# A nanobody against BglJ

BglJ is a DNA-binding transcriptional activator from the Klebsiella/Raoultella group. The site considered here combines helices with neighboring loops, including a proline-rich stretch near the C-terminus. All structures and binding effects below are computed, and none has been measured.

Target sequence: MDKRNEAQRIAVVEQCVMTETALRFILNDRDNENTCVHFFKDVQSLAQALNIRHVTAIIFSLSGHRQPRLESLLFFQEIAYTHPDVLRIIMANSRGERDLITQLVPFHLHGVLNKASGRETLQEQLFRLLAQQMPPIDEPCRRKVLHGHRLSSIEQAILRYIACGYSLSEIAVQLDRDIKTIRAHKYNAMLRLGISSALGLLSAADILIHLPPPCGKDAAGAGIA

Starting nanobody: QVQLVESGGGLVQPGGSLRLSCAASGSFRSFNGTGWYRQAPGEQRESVASMGNFFSPKYADSVKGRFTISRDNAKNTVALQMNSLKPEDTAVYYCHALAMFDGLRRDYWGQGTQVTVSS

Numbering is sequential along each chain, rather than following an antibody scheme. Each candidate is compared with the parent sequence, the best design up to that point.

## The binder's three CDR loops

The first candidate changes S to M at position 30, F to D at 31 and F to Y at 54, and is predicted to reduce binding. Neither it nor the starting nanobody has a reliable pose, so contacts cannot explain why.

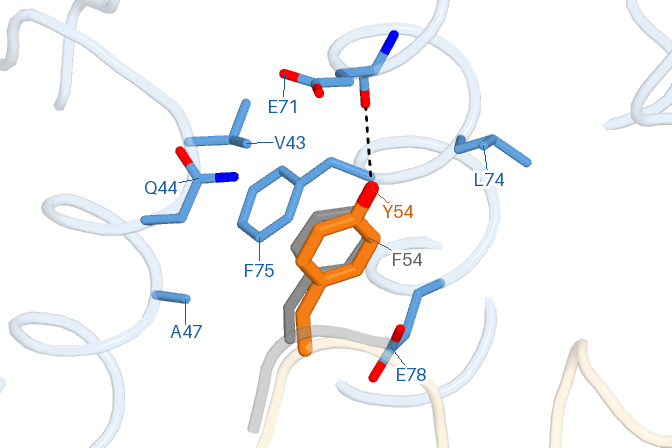
F to Y at position 54 near target V43, E71, L74, F75 and E78, with the old side chain gray, the new one orange and target residues blue. Each close-up shows one of several predicted models, with close polar atoms joined by dashes; the description keeps to bonds found in a majority of the models.

Changing R to S at position 29, N to D at 53 and L to K at 104 leaves a weaker predicted binder. All three alter charge, but the placement is too uncertain to identify any partners.

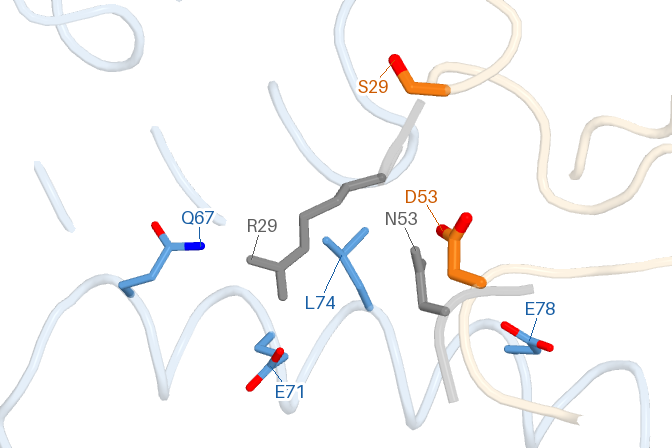
N to D at position 53 and R to S at 29, with target Q67, E71, L74 and E78.

With G to Y at position 52 and F to L at 54, the modelled hold loosens. These mutations redistribute bulk within CDR2, again without a trustworthy pose.

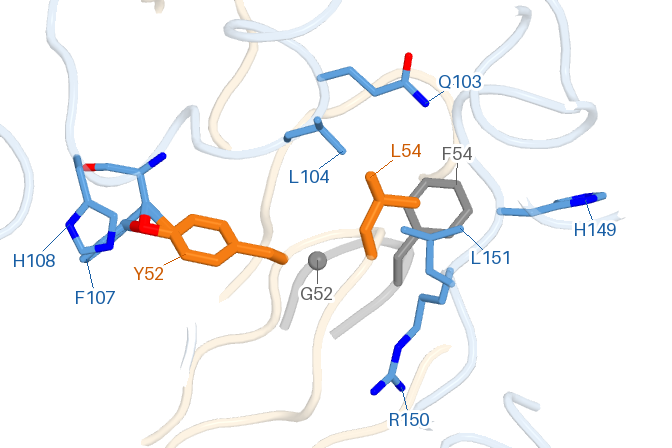
G to Y at position 52 and F to L at 54 near target L104, F107 and H108, with the old binder overlaid on the new pose.

Together, R to S at position 29, F to W at 55 and F to D at 101 weaken predicted affinity. One ring grows and another gives way to a charge, with no dependable contacts to interpret.

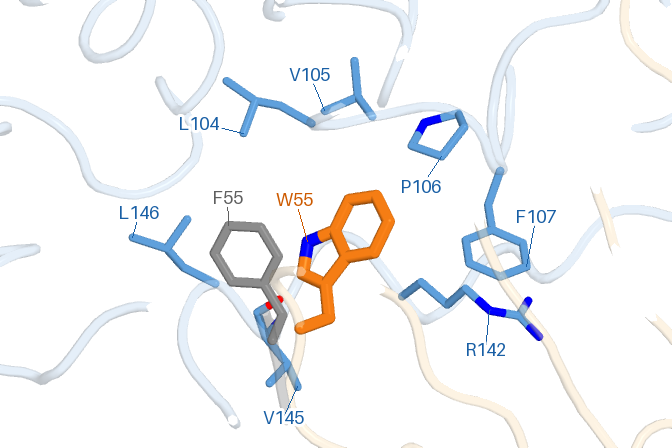
F to W at position 55 near target L104, P106 and F107, with the old binder overlaid on the new pose.

For R to L at position 29, F to Y at 101 and R to V at 106, the prediction is reduced binding. Two positive charges disappear, and the pose remains unresolved.

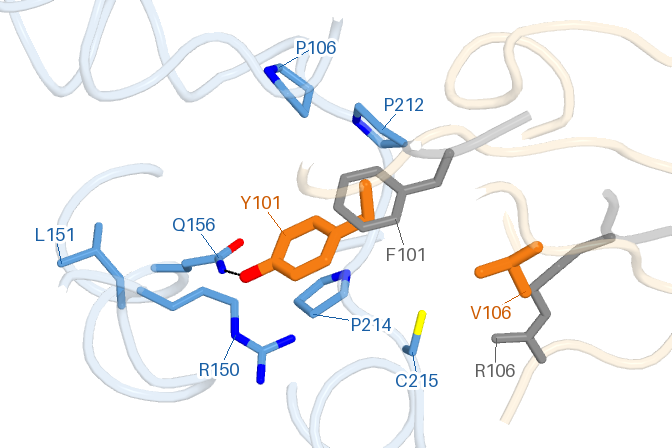
F to Y at position 101 and R to V at 106, with target P106, Q156, P212 and P214.

Pairing F to Y at position 101 with G to D at 103 makes a stronger predicted binder. A credible pose emerges: in CDR3, Y101 rests against target P106 and hydrogen-bonds to target Q156, while D103 forms a salt bridge with target R143. These polar partners may help position the loop. Y101 also appeared in the previous, weaker candidate, so it does not guarantee a gain. This becomes the parent sequence.

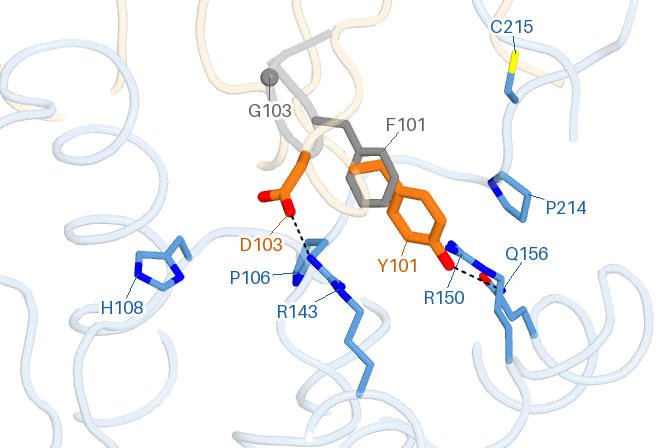
F to Y at position 101 and G to D at 103, with target P106, R143 and Q156.

## The helical face and neighboring loops

With G to N at position 52 and F to S at 54, the predicted hold loosens sharply, and no reliable pose remains. In the parent sequence, G52 grazes target E78, while F54 lies against target V43, E71, L74, F75 and E78 and makes a backbone hydrogen bond to E78. Serine probably cannot cover this largely nonpolar patch, though added bulk at 52 may also matter.

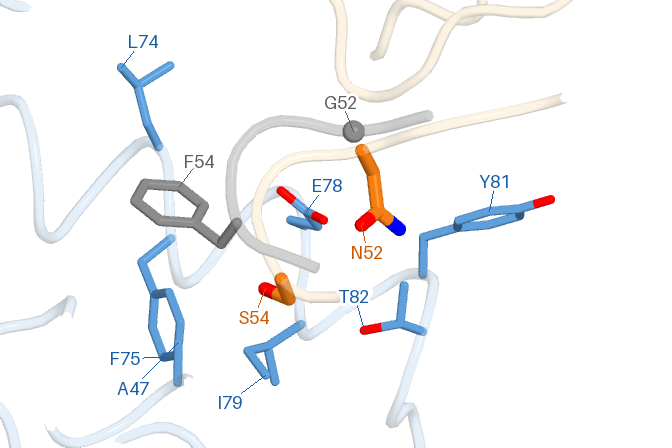
G to N at position 52 and F to S at 54, overlaid on the earlier pose near target L74, F75 and E78.

Changing N to V at position 32 and D to G at 102 improves predicted affinity. In CDR1, V32 still contacts target Q77 and Y81 but lacks asparagine's hydrogen bond to the Q77 backbone. Binder G102 keeps the backbone-to-backbone hydrogen bond with target P106, which needs no side chain. The pose shifts, separating binder F31 and A99 from target P212 and breaking binder F55's backbone bond to target E78. The contacts do not explain the gain, but both mutations carry forward.

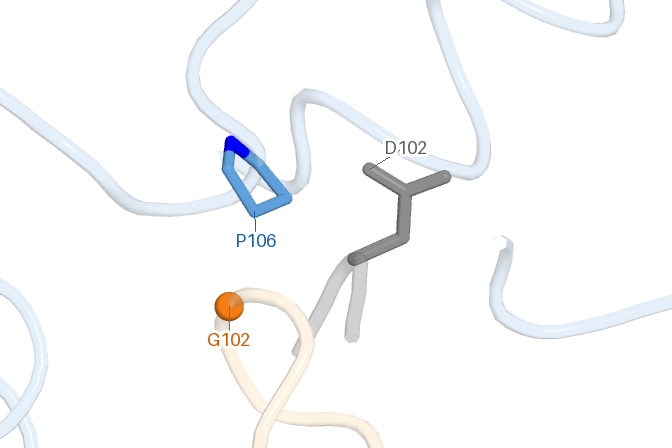
D to G at position 102 beside target P106, with the old binder overlaid on the new pose.

For R to T at position 29 and G to Y at 52, the prediction is greatly reduced binding. Binder R29 has a salt bridge with target E71, whereas threonine finds no stable partner. Binder Y52 reaches target Y81 and T82, where glycine only brushed E78. The lost charge pair or crowding at 52 could outweigh that new packing.

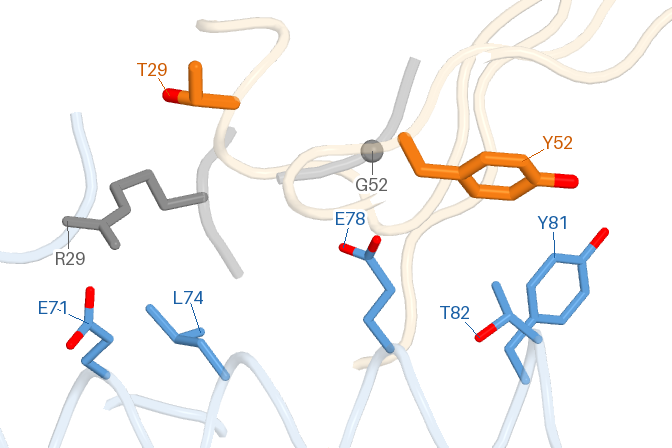
R to T at position 29 and G to Y at 52, with target E71, E78, Y81 and T82.

Changing F to T at position 55 and Y to G at 101 leaves a much weaker predicted binder, in a shifted pose. Binder F55 covers target A47, L50, F75, E78, I79 and H83, while threonine only hydrogen-bonds to E78. Binder Y101, by now lying along target C141 and P212 through C215 and hydrogen-bonding to the P213 backbone, becomes a glycine that just grazes target P106. Losing two broad aromatic contacts is the likely cost.

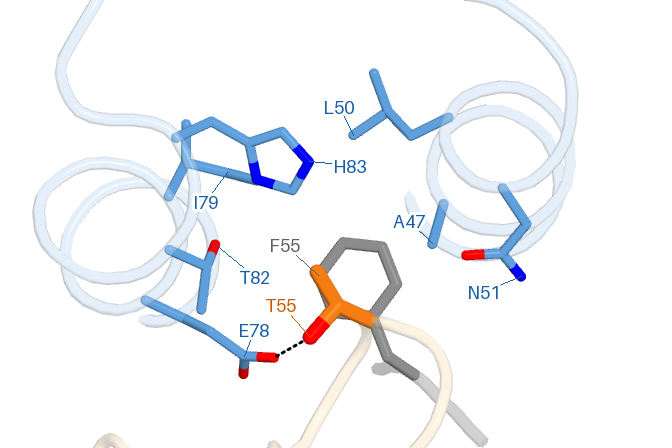
F to T at position 55, with target A47, L50, E78, I79 and H83.

With N to H at position 53 and F to P at 55, the modelled hold loosens greatly and the pose becomes unreliable. The parent sequence has N53's backbone hydrogen bond to target E78 and F55's broad packing. Proline may both underfill that patch and distort CDR2.

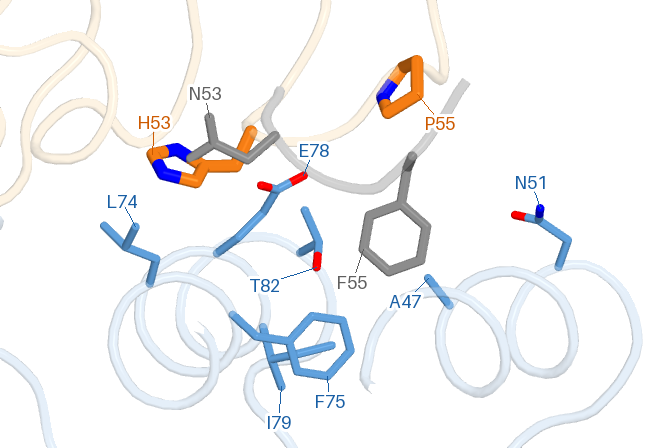
N to H at position 53 and F to P at 55, overlaid on the earlier pose near target A47, E78 and I79.

Together, N to Y at position 53 and R to F at 106 sharply weaken predicted affinity. Binder Y53 keeps the backbone bond to target E78, and binder F106 packs against target P214 and C215, where arginine only skimmed C215 and G216. Binder Y101 also gains target P106 and V145, and binder L104 gains V145. These added contacts leave the large loss unexplained.

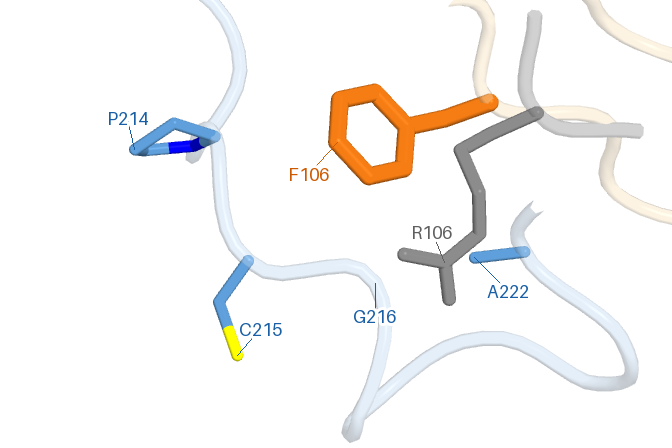
R to F at position 106, with target P214, C215 and G216.

## Around target Y81 and the adjoining hydrophobic patch

The combination of S to E at position 56, L to V at 98 and M to L at 100 is predicted to enhance binding. Binder position 56 loses its faint contact with target N51. Both CDR3 positions stay against target Y81, with L100 also reaching target A80, and binder R106 settles onto target C215. Branched aliphatic side chains may fit snugly around the tyrosine ring, though no mutation is tested alone. All three enter the parent sequence.

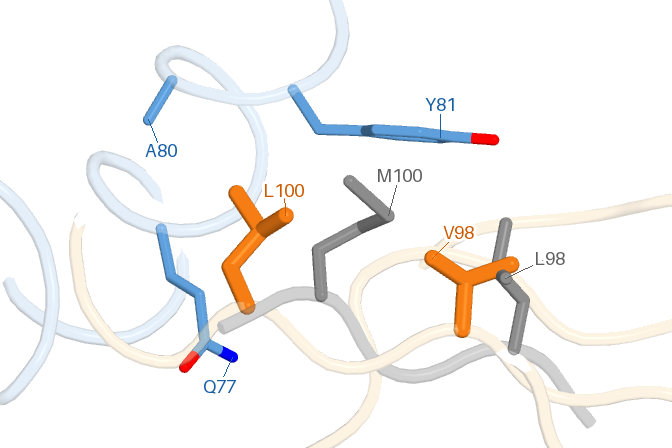
L to V at position 98 and M to L at 100, with target Q77, A80 and Y81.

Changing F to L at position 55 and L to R at 104 leaves about as good a binder in the model. Binder L55 keeps target A47 and L50, trades packing on I79 and H83 for T82, and makes a backbone hydrogen bond to E78. Neither residue at 104 has a lasting contact. Binder E56 gains target N51, while binder S30 and R106 lose target L211 and C215, respectively. The parent sequence stays.

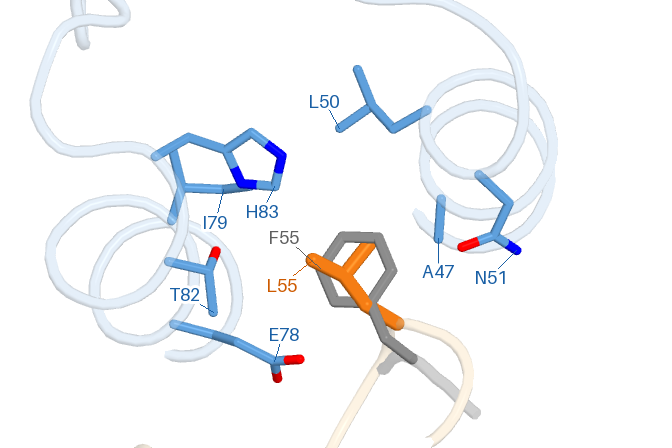
F to L at position 55, with target A47, L50, E78 and T82.

With G to S at position 33, F to L at 55 and A to R at 99, the predicted hold is essentially unchanged. Binder S33 picks up target Y81, L55 sits much as in the previous candidate, and R99 only brushes target P212, which alanine packed against. Binder E56 and L104 gain target N51 and P140, respectively, while S30 loses target L211 and P212 and Y101 loses its bond to target P213. Leucine again seems an adequate hydrophobic substitute, but the parent sequence is retained.

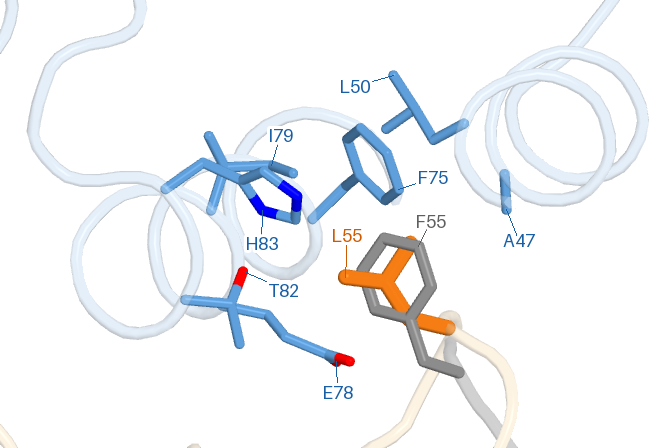
F to L at position 55, with target A47, L50, F75, E78 and T82.

Changing L to F at position 104 and R to Y at 105 weakens predicted affinity. Binder 104 still has no stable partner, while Y105 packs against target Y81, which arginine hardly reached. The pose shifts: binder L100 trades target A80 for P106, S30 loses target L211, and F54 loses its backbone bond to target E78. The new ring contact may come at the expense of established ones.

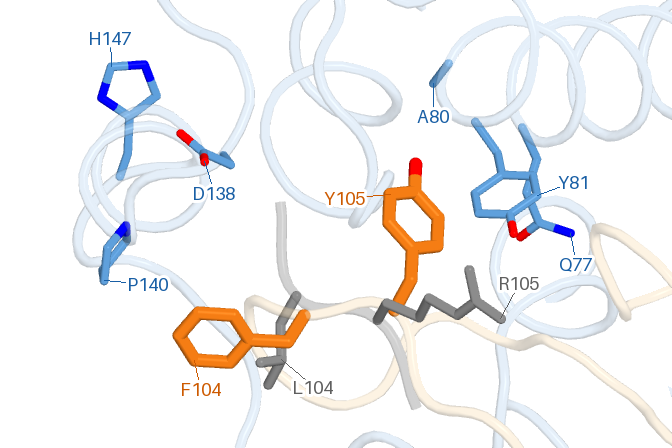
L to F at position 104 and R to Y at 105, with target Q77, A80, Y81 and P140.

## What the BglJ surface favors

The best design carries V32, E56, V98, L100, Y101, G102 and D103. It is predicted to bind far better than the start, with moderate confidence in its interface.

Final sequence: QVQLVESGGGLVQPGGSLRLSCAASGSFRSFVGTGWYRQAPGEQRESVASMGNFFEPKYADSVKGRFTISRDNAKNTVALQMNSLKPEDTAVYYCHAVALYGDLRRDYWGQGTQVTVSS

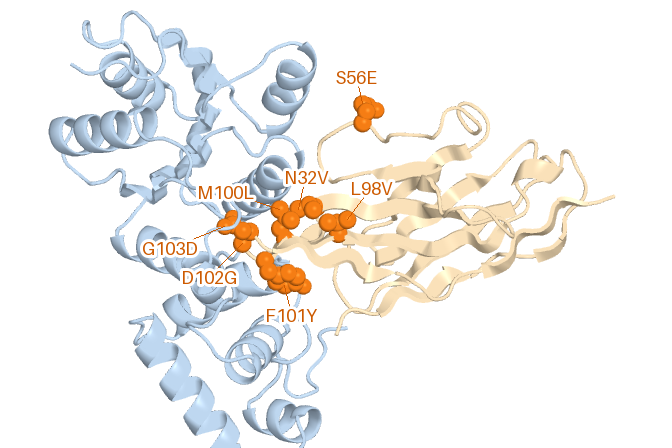
The final complex, with the target pale blue, the binder pale orange and side chains that differ from the start as orange spheres.

Because mutations came in groups, preferences at single positions are inferences. The predictions favor a hydrophobic CDR2, with F54 against target V43, L74 and F75, and phenylalanine or leucine at 55 against target A47 and L50. The backbones of binder 53 and 54 hydrogen-bond to target E78.

Target Y81 appears to suit aliphatic side chains at binder positions 32, 98 and 100. The target's proline-rich stretch takes a ring at binder 101, supported by S30, A99 and R106, while binder G102 meets target P106 through its backbone.

The predictions favor keeping G52, N53 and R29, since every candidate replacing one fares worse. They argue against small polar residues at 54 or 55, proline at 55, removing the ring at 101, and adding aromatic bulk simply to make more contacts.